# Mutating a minibinder against a tail fiber assembly protein

The target was a tail fiber assembly protein from Mitsuokella.

Target sequence: MLTFDIKENKVVYQYDAEGVLLKAIVLDATDRAENGDWIYPTRTTPVVPPLSKKGYELIWKNGAWQYRVYVPKPLKTDEQIAKEEYESMQNECINNLNVAMLRNDDKAIASVRQDYADLQEYYGEN

Starting binder sequence: SIQYQPQLIGDGKLSFPNKESFDRFKSAFYQALEAVRDDISDKQYDILKSLMEQLEAKFLKWLAAN

Predicted structure:
Amino acid sequence: MLTFDIKENKVVYQYDAEGVLLKAIVLDATDRAENGDWIYPTRTTPVVPPLSKKGYELIWKNGAWQYRVYVPKPLKTDEQIAKEEYESMQNECINNLNVAMLRNDDKAIASVRQDYADLQEYYGEN
Amino acid sequence: SIQYQPQLIGDGKLSFPNKESFDRFKSAFYQALEAVRDDISDKQYDILKSLMEQLEAKFLKWLAAN
Repeated sequence: MLTFDIKENKVVYQYDAEGVLLKAIVLDATDRAENGDWIYPTRTTPVVPPLSKKGYELIWKNGAWQYRVYVPKPLKTDEQIAKEEYESMQNECINNLNVAMLRNDDKAIASVRQDYADLQEYYGEN
Repeated sequence: SIQYQPQLIGDGKLSFPNKESFDRFKSAFYQALEAVRDDISDKQYDILKSLMEQLEAKFLKWLAAN
């Protein structure tokens, strides 16, 4: 009898640079090294976060989830959000260009330049 | 009160021989999640929903291949 066995999947919890819980990720066989060890995404832990509680955020620190008094971040304006999205996409284009140049891949270089031009048109030369 | 969360992320074994057994687990998970809805943040609620959605997607992919 064939079965779906959860042991072939692993749940990990991703946190940001400050340790704040972001999301859960289910790993599968493609995330295993040849020796059988899990290859964890950056800033993840298999340790279960406790249930949240009001007034607190969960922070991964010193090998454990800890409660920290939540201090709301200032709300971002639509303009600030758009600017951050544009800058993030610019950085992605720069990274892709660096890879294409290191590979001496003229077709990839041209493709990245087109992506950058499309980005500028979409965001209206902010 | 969410007893299924530790089973999903710990050393607990979850094994589903057919769609009926997975659907029973899925139903119990969502019932437990809604039972604590007011006790957890919107963020954690969304994280737990996303977790079950990811597990279901992998189960259905396995089911289609077998």

All structures and outcomes here were computed rather than measured, so real binding may differ.

## 1. I9Y, F16V and I47D

The prediction for I9Y, F16V and I47D: probably a far worse binder than the start, which remained the current lead. The variant could not be placed reliably. Binder Ile9 had touched target Val11, Phe16 target Phe4, and Ile47 target Leu21 to Lys23, so burying a charge at 47 was one plausible cause.

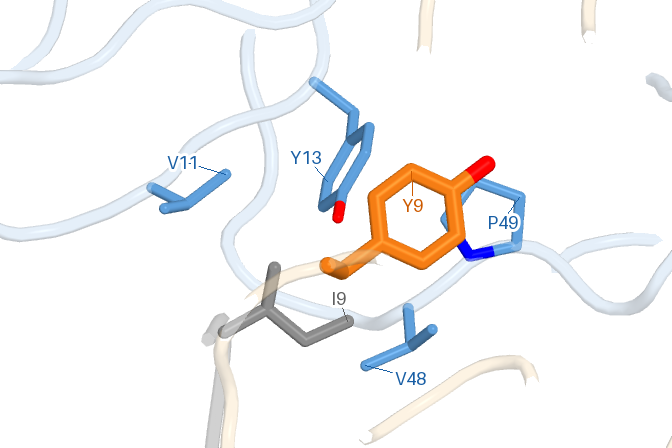
I9Y overlaid on the earlier pose, with the old side chain gray, the new one orange, and target Val11, Tyr13, Val48 and Pro49 blue. Only one of the repeated predictions is pictured each time, with dashes for its possible hydrogen bonds; the text goes by what most predictions agree on, which may be fewer bonds.

## 2. D39E and L48F

Predicted binding under D39E and L48F was greatly improved, making this the current lead. In the binder's third helix, Leu48 had lacked a stable partner, whereas Phe48 reached target Tyr13. Position 39 stayed peripheral, and binder Ser15 gained a hydrogen bond to target Thr3. Aromatic packing may have helped, though neither mutation was tested alone.

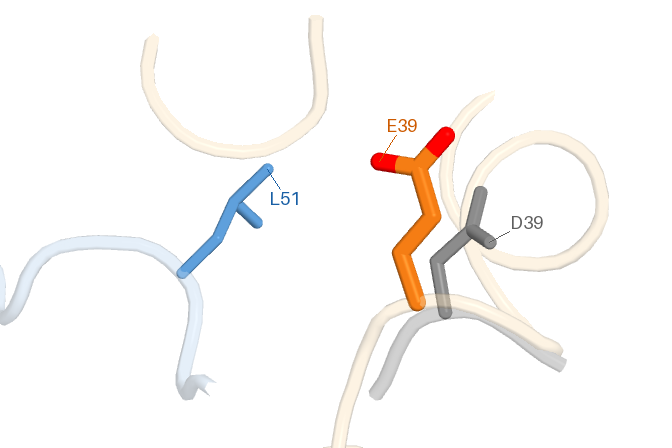
D39E with target Leu51.

## 3. I47F and K58F

For the binder carrying I47F and K58F, modelled association was strongly disfavored relative to the current lead. No dependable binding arrangement emerged. A rigid ring may have fitted poorly where Ile47 met target Leu21 to Ala24, and phenylalanine could not replace Lys58's salt bridge to target Asp28.

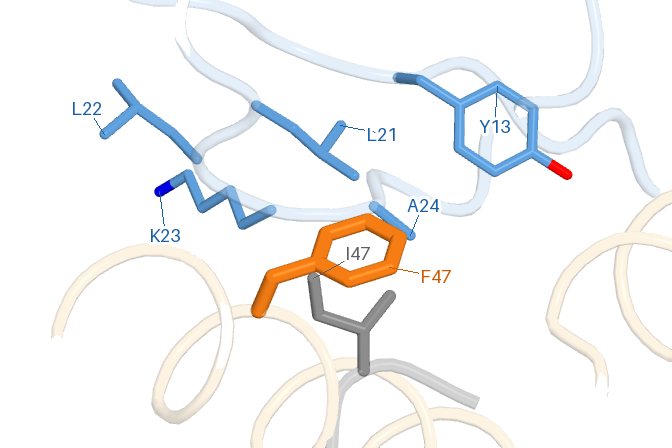
I47F with target Tyr13 and Leu21 to Ala24.

## 4. Q7E, L14P and D38P

Predicted binding strength for the Q7E, L14P and D38P variant seemed lower than for the current lead. Loop residue 14 kept its packing and backbone hydrogen bond with target Ile6, while positions 7 and 38 lost only faint contacts. Proline at 38 may have strained the binder's second helix.

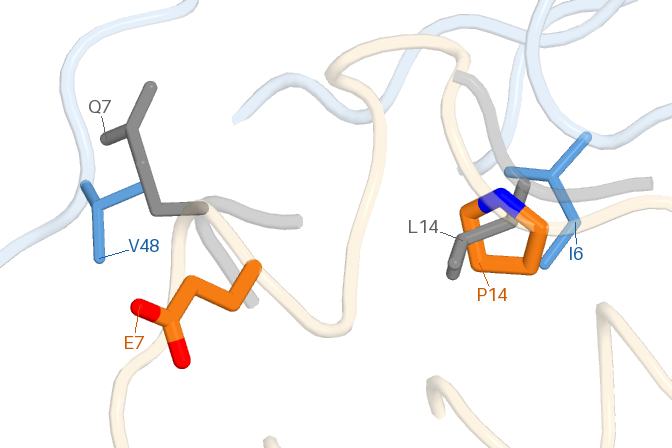
L14P and Q7E with target Ile6 and Val48.

## 5. I2M and Q5F

I2M with Q5F was computed to be a probable improvement and became the current lead. The contacts did not explain why. In the binder's first helix, Met2 only grazed target Leu51, as isoleucine had, and position 5 still had no lasting partner.

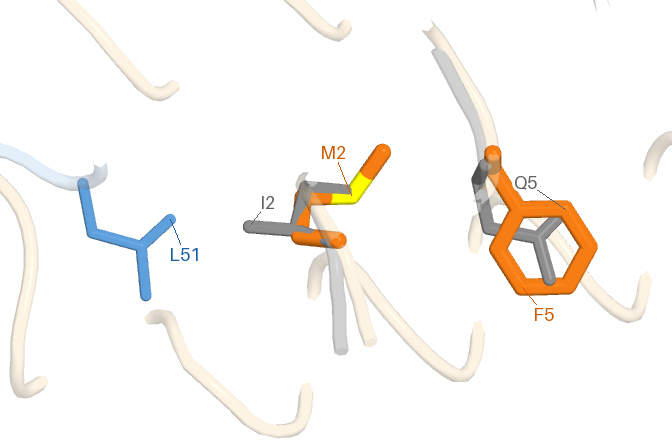
I2M and Q5F with target Leu51.

## 6. P6L and S50D

Modelled binding under P6L and S50D was improved, and both were carried forward. Leu6 kept proline's contact with target Val48, Asp50 brushed target Ala24, and binder Leu51 gained packing against that same alanine. Replacing proline may have steadied the first helix, or the third may have seated better.

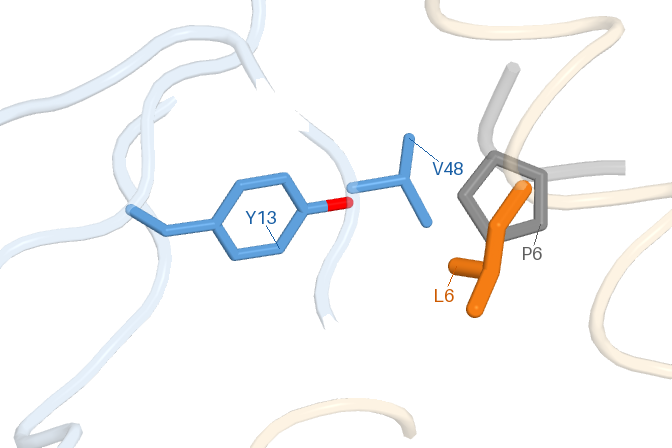
P6L with target Tyr13 and Val48.

## 7. Q7F and L14I

With Q7F and L14I, predicted association was on par with the current lead, so neither was adopted. Phe7 lost glutamine's packing on target Val48, suggesting that contact was dispensable. Ile14 held target Ile6 much as leucine had, through both packing and a backbone hydrogen bond.

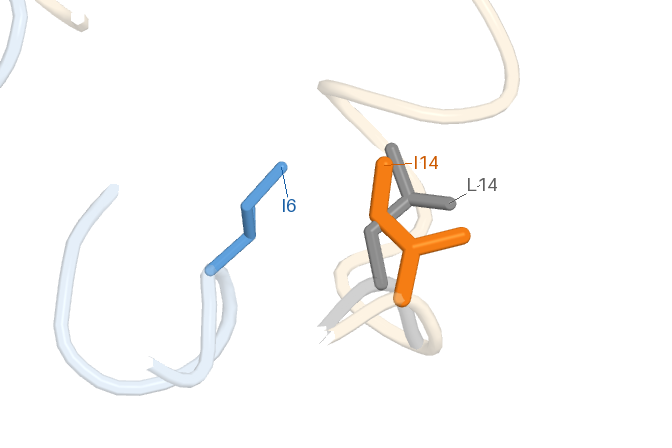
L14I with target Ile6.

## 8. F16S and D38Q

Computed binding strength for F16S with D38Q seemed level with the current lead, which stayed. Loop residue 16 lost its packing on target Ile6 but still touched target Phe4 and paired with its backbone, which perhaps mattered more than having a ring. Position 38 still only skimmed target Lys54.

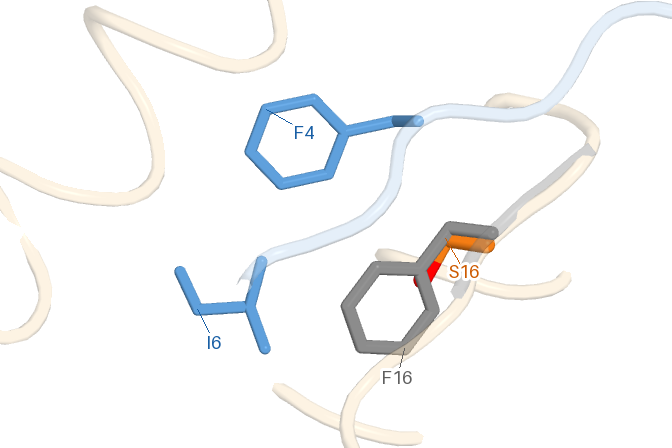
F16S with target Phe4 and Ile6.

## 9. L6S, L51M and Q54L

The forecast for L6S, L51M and Q54L: probably a much worse binder. All three positions kept their packing partners, but Leu54 lacked the amide that had hydrogen-bonded to the backbone of target Ala24 and Val26. Binder Met2 and Gln7 also lost packing, so the damage may have been spread across the first and third helices.

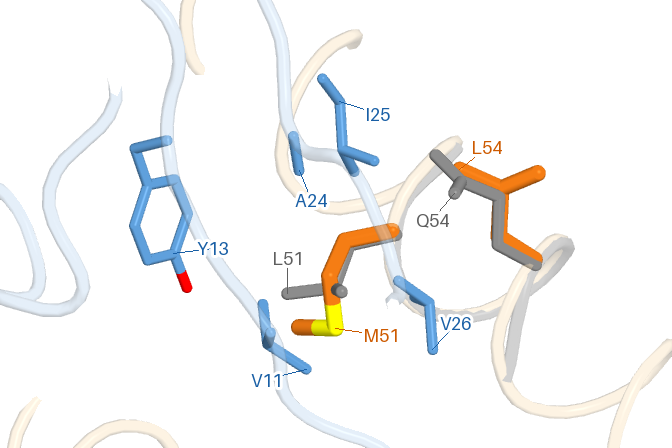
L51M and Q54L with target Val11, Tyr13 and Ala24 to Val26.

## 10. Q7R and L51F

Expected binding under Q7R and L51F was severely impaired. Binder Leu51 had rested on target Val11 and Ala24, whereas Phe51 met Val11 and Val26. Arg7 lost target Val48, but that loss had been tolerated in design 7, making the bulky ring the likelier problem.

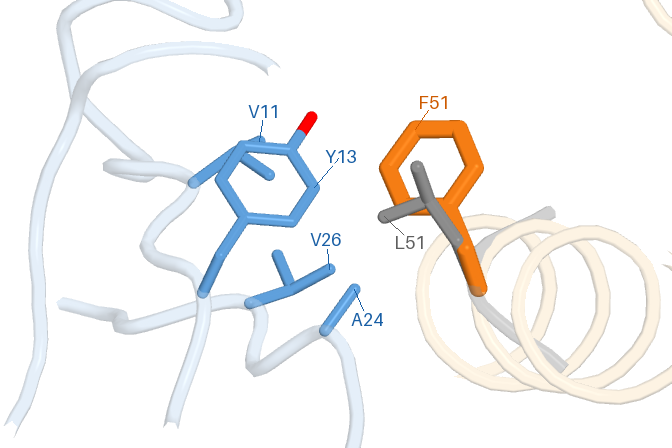
L51F with target Val11, Tyr13, Ala24 and Val26.

## 11. F16D and L51F

For the binder carrying F16D and L51F, predicted association was heavily disfavored relative to the current lead. Asp16 lost the backbone bond to target Phe4 and the packing on Phe4 and Ile6, ending up near the like-charged target Asp5. Phe51 kept leucine's partners and added target Val26. A loosened loop and a crowded helix could both have contributed.

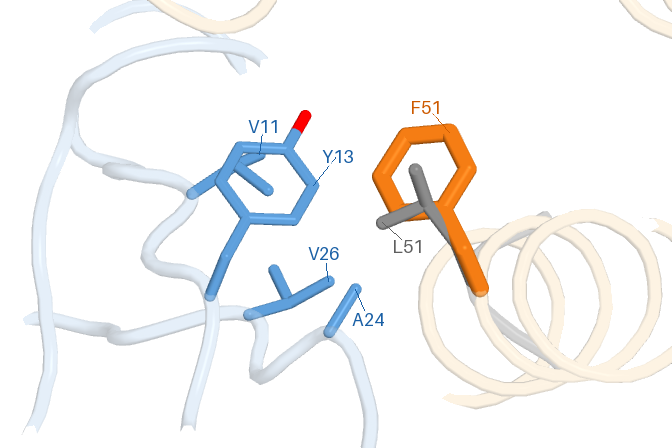
L51F with target Val11, Tyr13, Ala24 and Val26.

## 12. G12W and P17Q

Modelled binding strength for G12W with P17Q seemed lower than for the current lead. In the binder's loop, Trp12 spread over target Ile6, Lys7, Lys10 and Trp38, and Gln17 reached target Met1. However, glycine's backbone bond to target Lys7 disappeared, and binder Phe16 left target Ile6. The new packing may have distorted the loop.

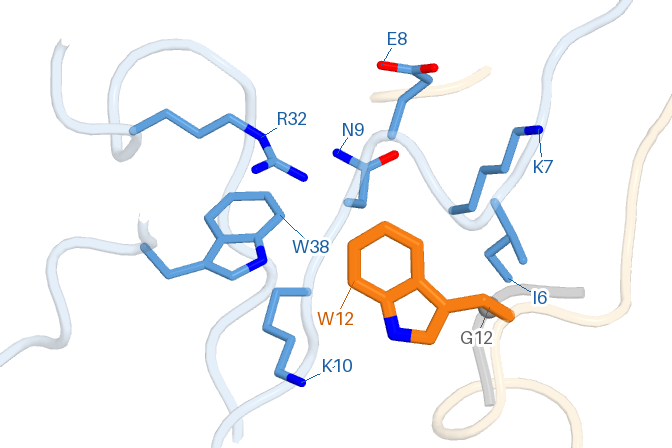
G12W with target Ile6 to Lys10, Arg32 and Trp38.

## 13. Q7R, Q54A and K58P

Q7R, Q54A and K58P probably made a worse binder, according to the prediction. Arg7 lost target Val48, Ala54 lost the hydrogen bonds to target Ala24 and Val26, and Pro58 lost the salt bridge to target Asp28. Proline may also have bent the third helix.

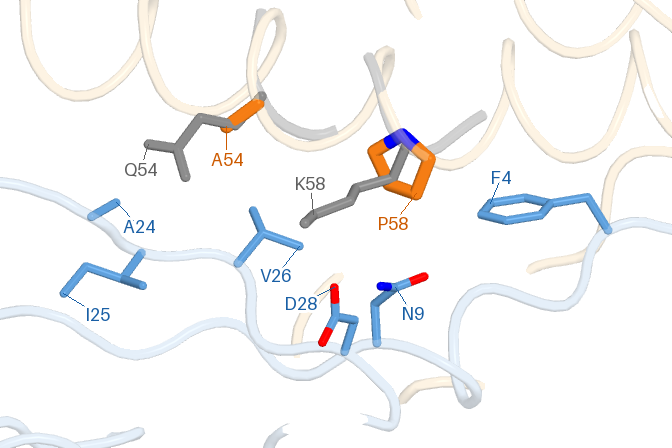
K58P and Q54A with target Phe4, Asn9, Ala24, Val26 and Asp28.

## 14. G12D and E39D

Predicted binding under G12D and E39D was preserved, and the current lead stayed. Asp12 exchanged glycine's backbone bond to target Lys7 for packing on that lysine and a salt bridge to target Lys10, perhaps an even trade. Position 39 remained peripheral, and its tolerated reversal hinted that L48F had mattered more in design 2.

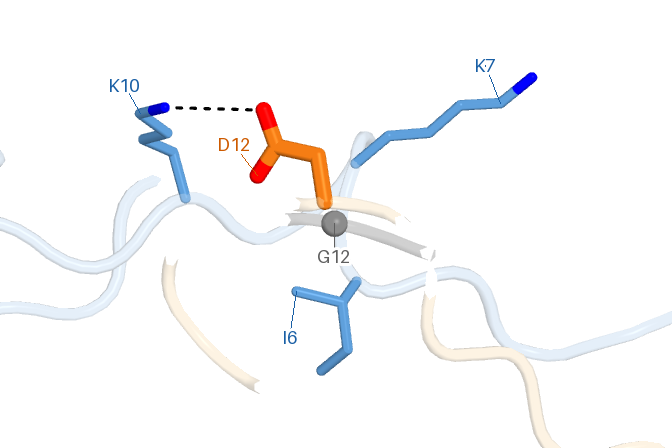
G12D with target Ile6, Lys7 and Lys10.

## 15. Q54A and W62F

With Q54A and W62F, computed association matched the current lead, and neither was kept. Late in the third helix, Phe62 covered target Leu2, Thr3 and Phe4 as tryptophan had, so a smaller ring apparently sufficed. Ala54 still touched target Val26, and glutamine's hydrogen bonds seemed dispensable in this pairing.

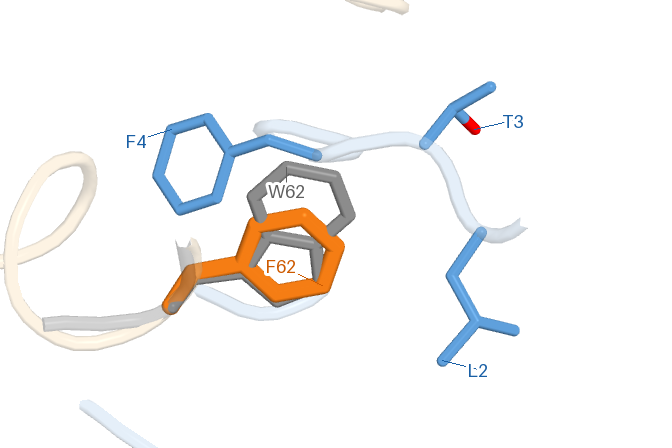
W62F with target Leu2, Thr3 and Phe4.

## 16. L14P, K19R and S41P

Predicted binding strength for the L14P, K19R and S41P variant seemed higher, and it became the current lead. Pro14 retained leucine's contacts with target Ile6, and position 19 still had no steady partner. Pro41 traded serine's hydrogen bonds to target Ser52 for packing on Ser52 and Lys53, while binder Gln3 and Phe48 gained contacts with target Leu51.

The prolines may have stiffened their loops in useful shapes. Since L14P also appeared in the poorer design 4, its companions probably mattered.

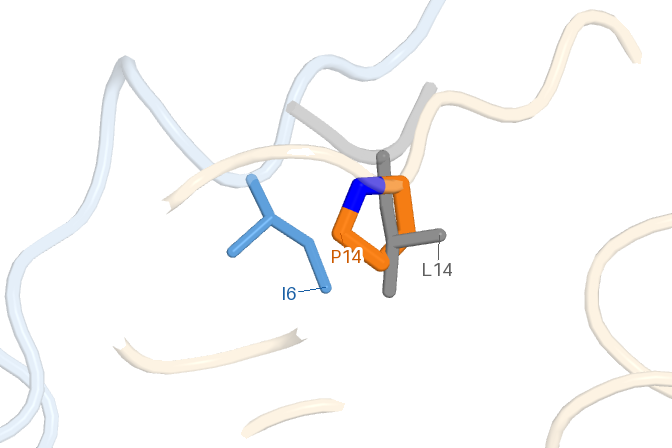
L14P with target Ile6.

## 17. P14L and Q54A

The prediction for P14L with Q54A: probably a worse binder. Leu14 kept the contacts with target Ile6, while Ala54 again gave up the hydrogen bonds to target Ala24 and Val26. Because Q54A was tolerated in design 15, a floppier loop was a plausible cause, though those bonds might have mattered more here.

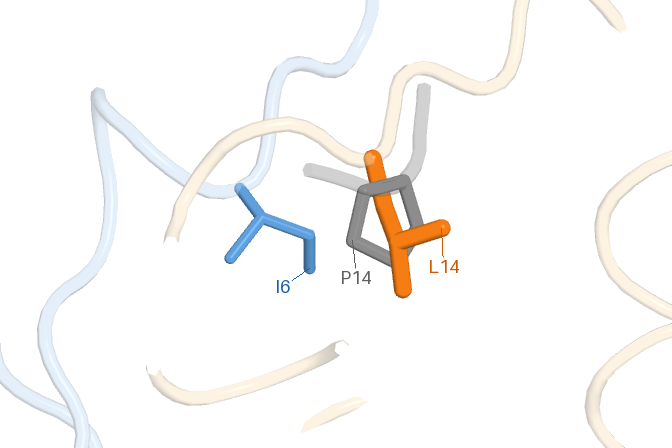
P14L with target Ile6.

## 18. K58R and F59S

Modelled binding under K58R and F59S was impaired. Arg58 preserved the salt bridge to target Asp28 and added a hydrogen bond to the backbone of target Val26. Ser59 still touched target Phe4, but a small polar side chain probably covered that ring less well than phenylalanine had.

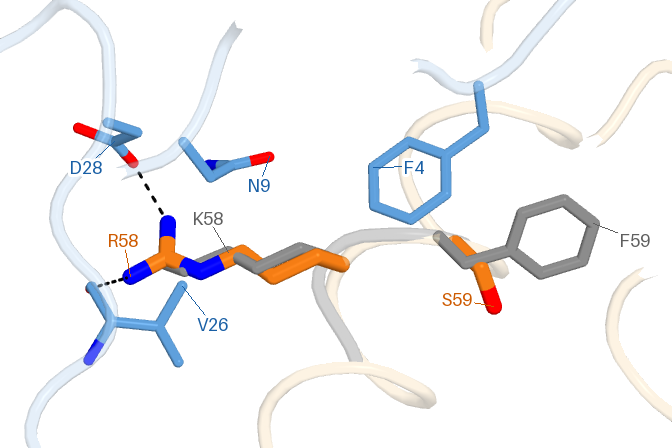
K58R and F59S with target Phe4, Asn9, Val26 and Asp28.

## 19. Q3Y and G12W

For the binder carrying Q3Y and G12W, expected association was strongly disfavored relative to the current lead. In the first helix, Tyr3 replaced glutamine's hydrogen bonds to the backbone of target Pro49 and Leu51 with packing on Val48 and Pro50. Trp12 found no stable partner where glycine had brushed target Ile6 and Lys7. Lost bonds and unused bulk may both have hurt.

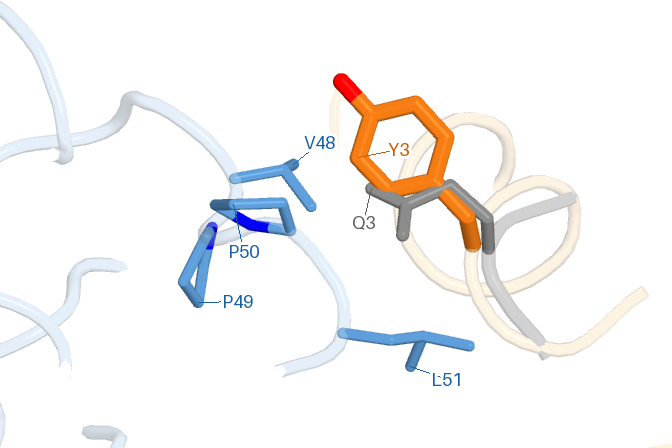
Q3Y with target Val48 to Leu51.

## The resulting binder

Design 16 was the overall best, predicted to bind far better than the start. It carried I2M, Q5F, P6L, L14P, K19R, D39E, S41P, L48F and S50D.

Final binder sequence: SMQYFLQLIGDGKPSFPNRESFDRFKSAFYQALEAVRDEIPDKQYDIFKDLMEQLEAKFLKWLAAN

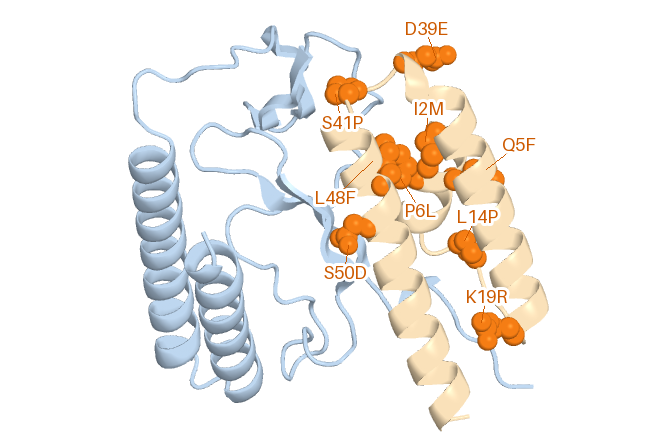
The final complex, with the target pale blue, the binder pale orange and side chains that differ from the start as orange spheres.

## What this target wants

The predictions favored a largely hydrophobic face on the binder's third helix: aliphatic Ile47 against target Leu21 to Lys23, Leu51 against target Val11 and Ala24, and aromatic rings at 59 and 62 over target Phe4. They also favored designs with Phe48, which met target Tyr13 at first and target Leu51 in the final model. A positive side chain at 58 paired with target Asp28, and glutamines at 3, 44 and 54 hydrogen-bonded to the target backbone, although Gln54 was replaceable in one design.

In the binder's loops, the favored designs kept backbone pairing from positions 14 and 16 to target Ile6 and Phe4, and the best had prolines at 14 and 41.

Predictions were poorer for binders containing phenylalanine at 47 or 51, aspartate at 16 or 47, tryptophan at 12, serine at 59, or new helix prolines at 38 or 58. Every mutation came with others, so these preferences remain inferences.